# A minibinder for a transketolase-like pyrimidine-binding domain

The surface covered by the binder had a nonpolar center, where isoleucine and leucine side chains lay beside the glycines of a helix. Lysine and arginine lined part of its rim, and a cluster of acidic residues occupied another part. It belonged to a transketolase-like pyrimidine-binding domain-containing protein from the Patescibacteria group.

Target sequence: MPDLRKAFFDYMSEIAKNDKSVILLVGDLGFSFVEEYAEKYPKQFINTGCIEQSLIGIAAGLARGGKKPYVYSGSIFLIARAYEQIRDDIAFNNTNVKLCGTGASQFLGFSHNWIGNENEEDLLKNLPNIKRFYPQSEIELKQALMSEGCAYVRL

Starting minibinder, 73 residues: QSPLNPDSKRLVAEGYADYVARRVRRYRRDGYSDDELFDIAMRRVRRVLKALGADDPDIIAYARRILREEFGQ

A model of the two together, with the target as the first chain:
Amino acid sequence: MPDLRKAFFDYMSEIAKNDKSVILLVGDLGFSFVEEYAEKYPKQFINTGCIEQSLIGIAAGLARGGKKPYVYSGSIFLIARAYEQIRDDIAFNNTNVKLCGTGASQFLGFSHNWIGNENEEDLLKNLPNIKRFYPQSEIELKQALMSEGCAYVRL
Amino acid sequence: QSPLNPDSKRLVAEGYADYVARRVRRYRRDGYSDDELFDIAMRRVRRVLKALGADDPDIIAYARRILREEFGQ
């Protein structure tokens, strides 16, 4: 799987420049790309830290109000910690939120990574409406991020 | 890691108040009045705003106005 994190933040900057309804919400990730975006688009950015359940709730409410939220966090935290919110508040009503999960270093161990045979697809595949994208290129990433309605995008 | 900027605090309040209102409305089938639902929603929103450092008086007032509209206050 290519590491598409830089491409993701480059694309987010591109669309945020031209659409004030685009909101980037981030969880507990301190990469420099996040800080660069936040400095450039402070009115289109939310960092909530380690509370993904509330993060999904905020995103769902903003989408209902007409914003285009993109939620970026570690895939295990984003999907497993906030599964009920994703199921109830994003997938069920096809709420226009993009959930953007990223992997973590193996050195961070089981608490930051999927273990054994588990993965986000098995949790998401039976939920209604939510499209699931596993892009292999920047072109596929941009297509996933431009999709209509709710989606999960693995970076 | 970075503290929320003022615009982010308003976005948080806007989104979370709407989200909580929708969740709390489910309790109406359990016999709660709109006044009771408003109080429940306000407590939940205040708790999260405090946890995020977004519990400035004007931000709380903004969330309260949203909830008043949702519950007919």

Every structure here was predicted and every binding outcome inferred from those predictions, with nothing measured.

The binder's first helix made most of the starting interface. Its L11, V12 and Y16 covered the nonpolar area around target I46, I58 and L62. Binder E14 and D18 paired with target K67 and R64 on the basic rim, while binder R23 reached target E84, D88 and D89. Each variant was compared with the reference, meaning the best design up to that point.

## The edge loop and the basic rim

With S8Q, early in helix 1, predicted binding was essentially unchanged. Serine had hydrogen-bonded to the backbone of target F45, and glutamine reached the backbones of both F45 and P42. Binder D7 and R26 gained salt bridges to target K43 and D88, but binder N5 lost its bond to target P42, and binder E14 its bridge to target K67. These shifts may have cancelled out. The starting design remained the reference.

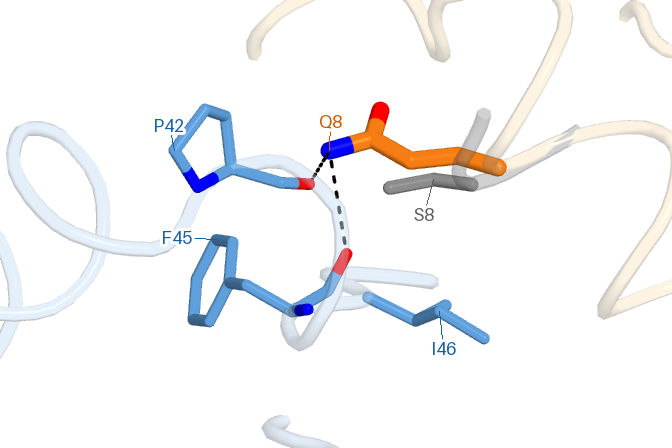
S8Q beside target P42, F45 and I46, with the old side chain in gray, the new one in orange and target residues in blue. Each close-up shows one of several predicted models, with close polar atoms joined by dashes; the text follows the consensus of the predictions, so the two can differ.

R22Y, farther along helix 1, ranked worse and was dropped. Tyrosine removed a positive charge from beside target R64, still rested against that residue and hydrogen-bonded to target N93. However, the salt bridge between binder D18 and target R64 disappeared, which may have outweighed the relief of repulsion.

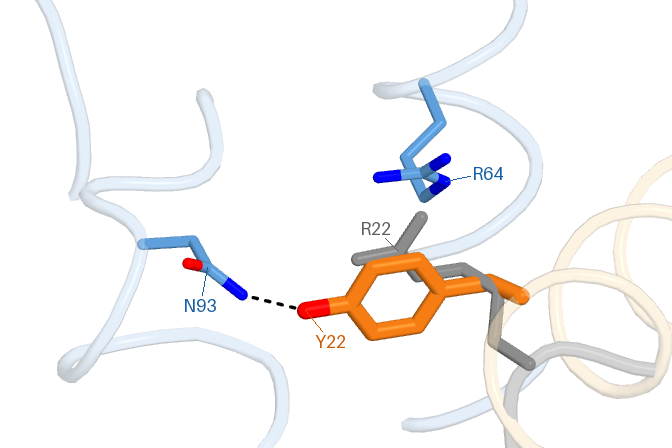
R22Y with target R64 and N93.

L11Q+E14L, both in helix 1, gave a poorer predicted binder. Binder L11 had nestled against target I23, I46 and L62, which the polar glutamine only grazed. Leucine at position 14 found no lasting partner, giving up the glutamate's contact with target L62 and its bridge to K67. Either loss could have been responsible, and neither replacement was kept.

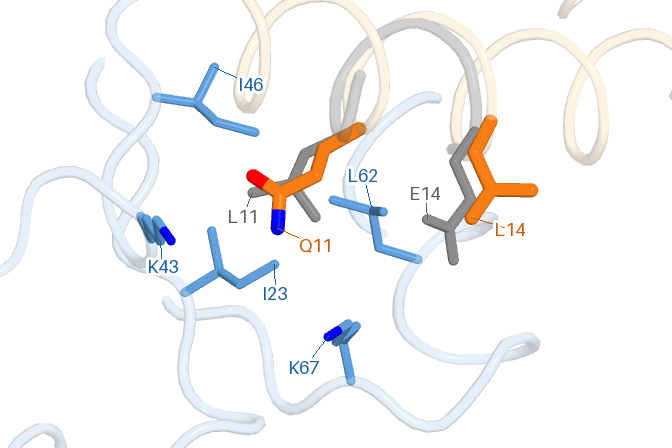
L11Q+E14L among target I23, K43, I46, L62 and K67.

## The nonpolar center and its borders

S8A+L52V ranked better and became the reference. Alanine in helix 1 gave up the hydrogen bond to target F45, and the shorter valine in helix 2 kept contact with target T48 but not I51. Elsewhere, binder V48 settled against target S54 and binder Q1 bonded to the backbone of target G49, while binder E14 lost its salt bridge. Helix 2 may have seated more comfortably, but the gain could not be assigned to either replacement alone.

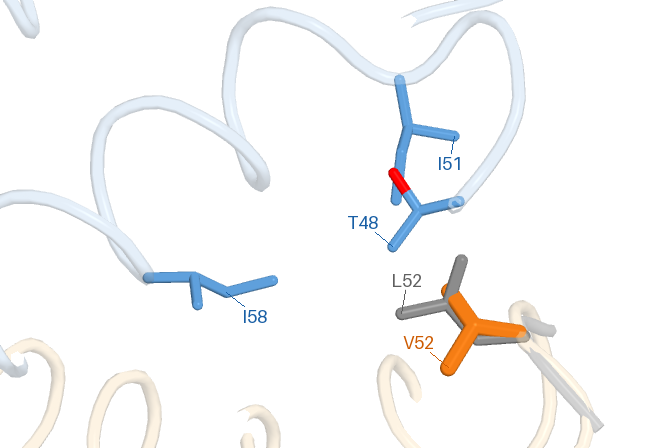
L52V with target T48, I51 and I58.

Predicted affinity rose with D18L in helix 1, and the replacement was carried forward. Aspartate had lain against target G61 while forming a salt bridge with R64; leucine kept only the G61 contact. Glycine leaves a helix backbone exposed, and covering that spot with a nonpolar side chain probably cost less than stripping water from a charged one. The bridge from binder E14 to target K67 also returned.

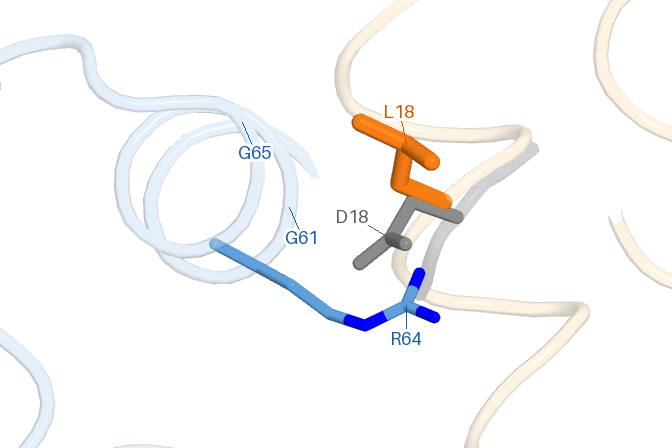
D18L beside target G61, R64 and G65.

G15W, in the middle of helix 1, was computed to be highly unfavorable and was discarded. Binder G15 had sat in light contact with target G57, I58, G61 and L62. With tryptophan, the binder could not be placed reliably, so no new contacts could be described. The two helices likely approached too closely here to admit a bulky ring.

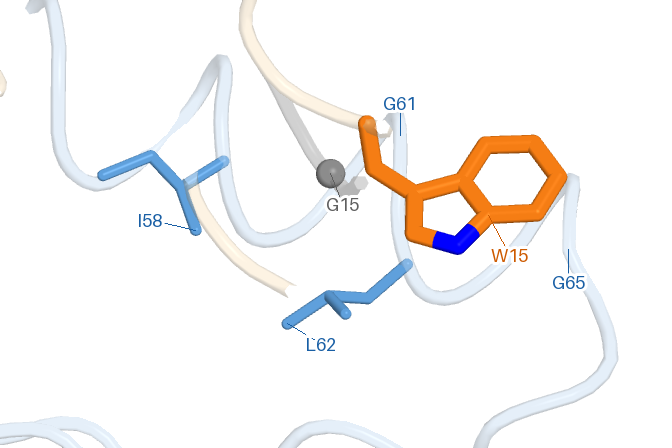
G15W with target I58, G61, L62 and G65.

Q1N, at the binder's N-terminus, ranked about level with the reference and was not adopted. Glutamine had hydrogen-bonded to target N47, whereas the shorter asparagine merely brushed target D28. Bonds made from this terminal loop apparently contributed little.

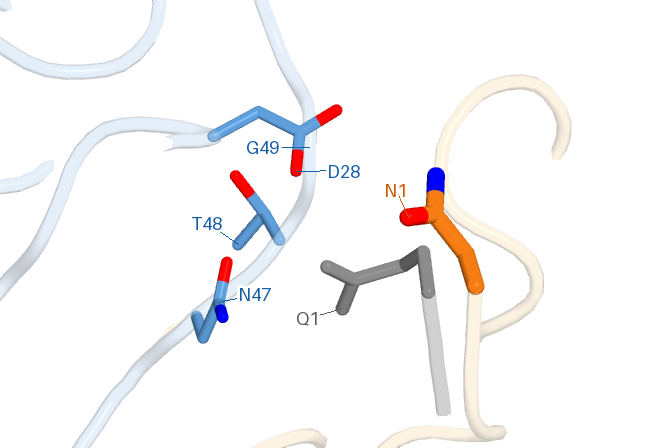
Q1N near target D28, N47, T48 and G49.

Predicted binding was sharply reduced by L11I+E14R in helix 1, so the reference stood. Isoleucine retained contact with target I46 and L62 but lost I23. Arginine only skimmed target G65, forfeiting the glutamate's packing against L62 and its salt bridge with K67. A new bridge from binder D7 to target K43 did not compensate. Reversing a charge beside a lysine and altering the branching at position 11 were both plausible costs, which this pair could not separate.

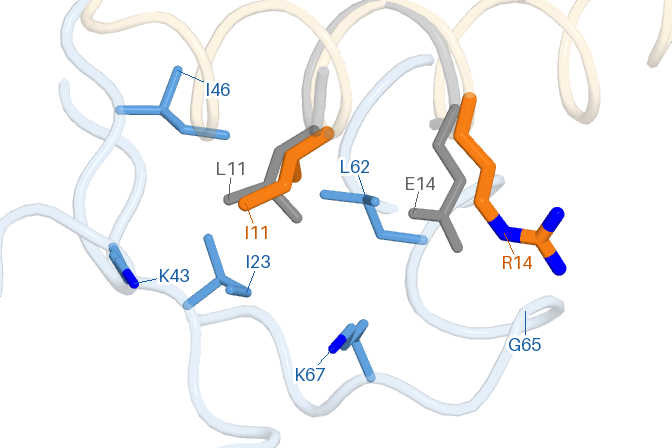
L11I+E14R among target I23, K43, I46, L62, G65 and K67.

## Polar contacts around the target's glycine-bearing helix

V48K in helix 2 improved predicted binding and joined the reference. Valine had by then been only loosely in touch with target S54, and the longer lysine hydrogen-bonded to it. Binder R22 also gained a bond to the backbone of target D88, although binder V12 and Y16 lost some packing and binder R26 lost a bridge to target D89. A flexible hydrogen-bond donor plausibly suited the serine hydroxyl better than a short nonpolar group did.

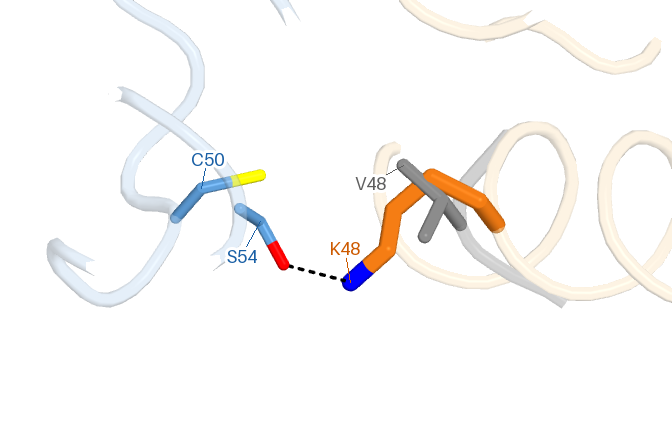
V48K with target C50 and S54.

R23M in helix 1 ranked worse and was set aside. Arginine had formed salt bridges with target E84, D88 and D89, while methionine held no persistent contact. Binder R22 and R26 also lost their links to target D88. A long side chain without a charge seemed insufficient for this acidic cluster.

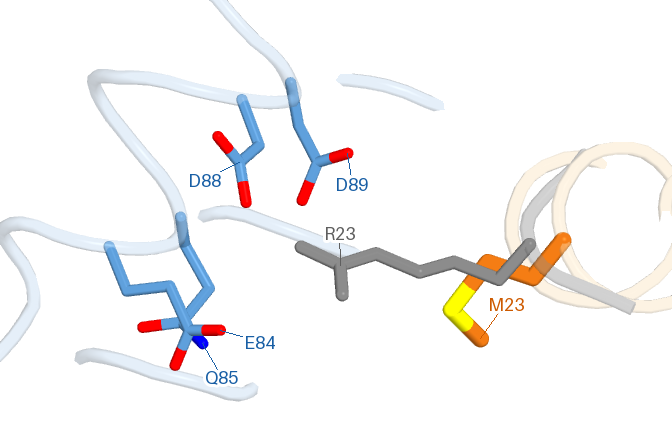
R23M beside target E84, Q85, D88 and D89.

With L18Q in helix 1, predicted affinity fell steeply, and leucine was retained. Glutamine still lay against target G61 and even added hydrogen bonds involving target R64 and G65, so the contacts alone did not explain the fall. Taken with the earlier aspartate, the result suggested that this site favored nonpolar cover, perhaps because the new bonds did not repay the loss of water around a polar group.

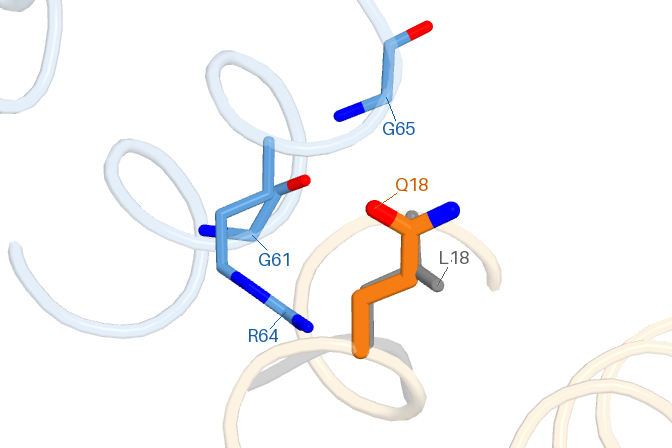
L18Q with target G61, R64 and G65.

R23N made a poorer predicted binder and was not kept. In place of arginine's salt bridges, the short, neutral asparagine managed only a faint contact with target D89. Binder R22 and R26 lost interactions with the acidic cluster as well. Since neither methionine nor asparagine stood in for arginine, the position probably depended on positive charge combined with reach.

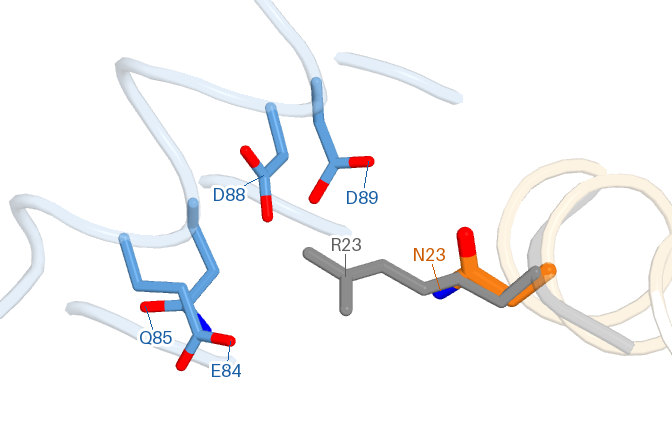
R23N beside target E84, Q85, D88 and D89.

## The target's loops and the binder's aromatic contacts

Q1N, tried again on the reference that now carried K48, left predicted binding about the same and was again passed over. A glancing contact with target T48 and G49 gave way to an equally light one with N47, so little was exchanged.

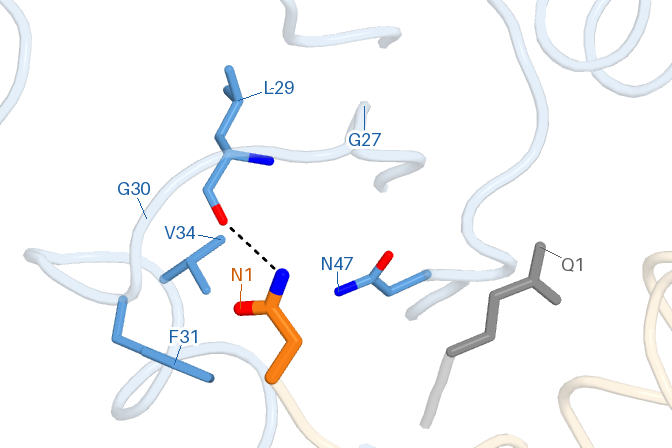
Q1N, with the old binder laid onto the new pose, near target G27, L29, G30, F31, V34 and N47.

V52A in helix 2 ranked far worse, and valine stayed. It had touched target T48 and C50 only lightly, but alanine made no stable contact at all. Binder K48 also lost its hydrogen bond to target S54, and binder R26 its bridge to target D88. The valine's bulk may have held helix 2 in position, giving it more importance than its own contacts suggested.

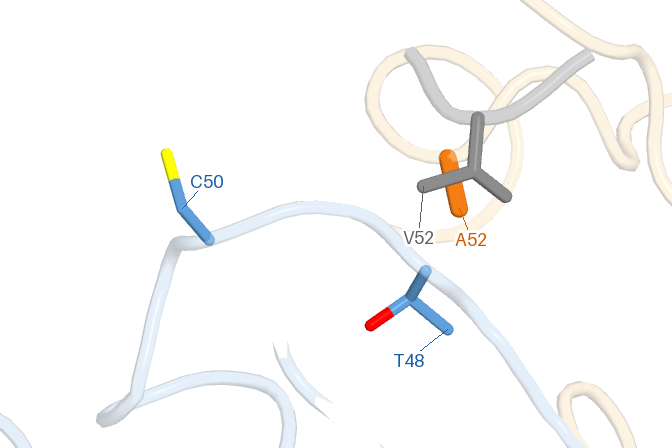
V52A with target T48 and C50.

N5Y+Y19F was computed to be unfavorable and was dropped. In the binder's N-terminal loop, tyrosine lay against target P42, which asparagine had hardly reached. In helix 1, phenylalanine preserved the packing against target G57 and D89. The contacts offered no clear cause. Removing a hydroxyl beside an acidic residue might have mattered, as might adding bulk to the loop.

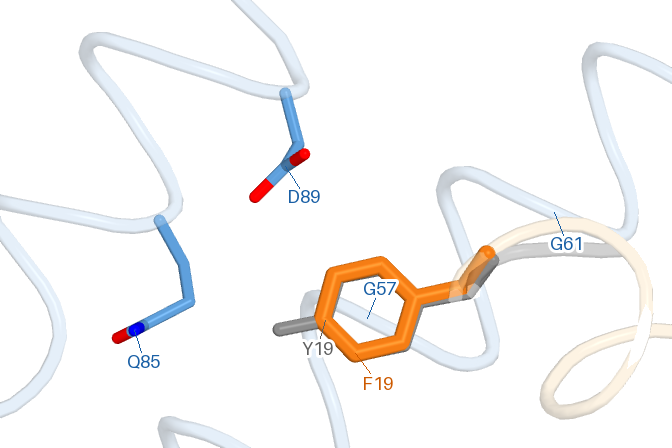
Y19F among target G57, G61, Q85 and D89.

Predicted affinity held steady with Q1L, leaving the reference as it was. Leucine rested on target N47, whereas glutamine had grazed target T48 and G49. Like the asparagine variants, this pointed to a tolerant terminal position.

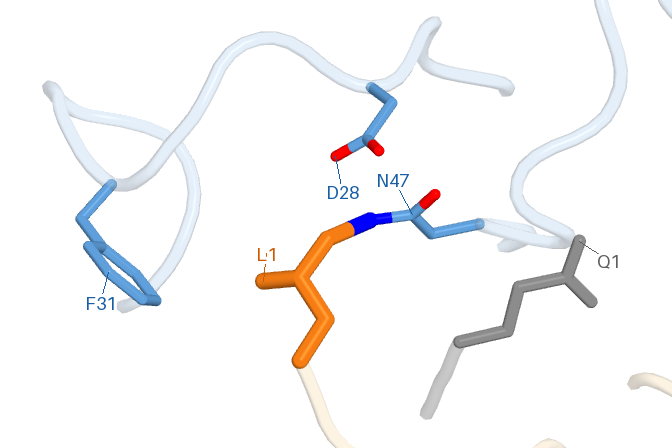
Q1L, with the old binder laid onto the new pose, near target D28, F31 and N47.

## The whole interface

The best design overall carried S8A+D18L+V48K+L52V. It ranked far better than the starting design, and its interface was predicted with confidence.

Final sequence: QSPLNPDAKRLVAEGYALYVARRVRRYRRDGYSDDELFDIAMRRVRRKLKAVGADDPDIIAYARRILREEFGQ

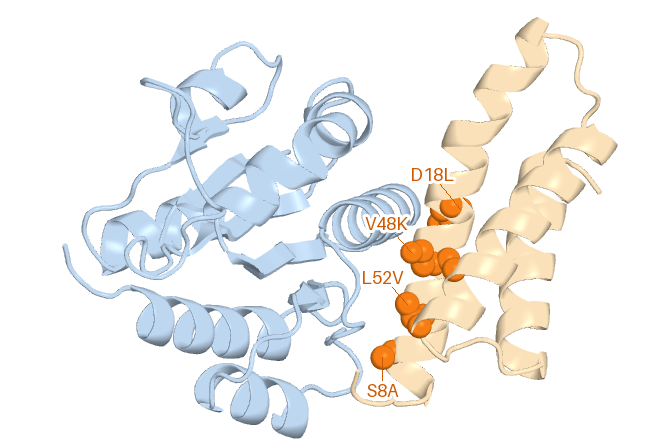
The final complex, with the target in pale blue, the binder in pale orange and side chains that differ from the start as orange spheres.

The predictions favored a binder whose first helix laid a nonpolar face across the target's center: L11 against target I23, I46 and L62, V12 and Y16 against target I46 and I58, and leucine at position 18 over target G61. Glycine at binder position 15 appeared to allow the close approach, and binder Y19 covered target G57 and D89. Around this face they favored complementary charges, with binder E14 facing target K67 and binder R23, supported by R22 and R26, facing the acidic cluster. On helix 2 they favored lysine at position 48, within reach of target S54, and valine over alanine at position 52. Binder position 1 tolerated each replacement tried.

The predictions disfavored a bulky ring at binder position 15, a polar or acidic residue at 18, tyrosine at 22 and a neutral residue at 23. Changing positions 11 and 14 together, or 5 and 19 together, was also unfavorable, although the individual contributions remained unresolved. Added hydrogen bonds were an unreliable guide to predicted affinity, particularly where they came at the expense of nonpolar cover.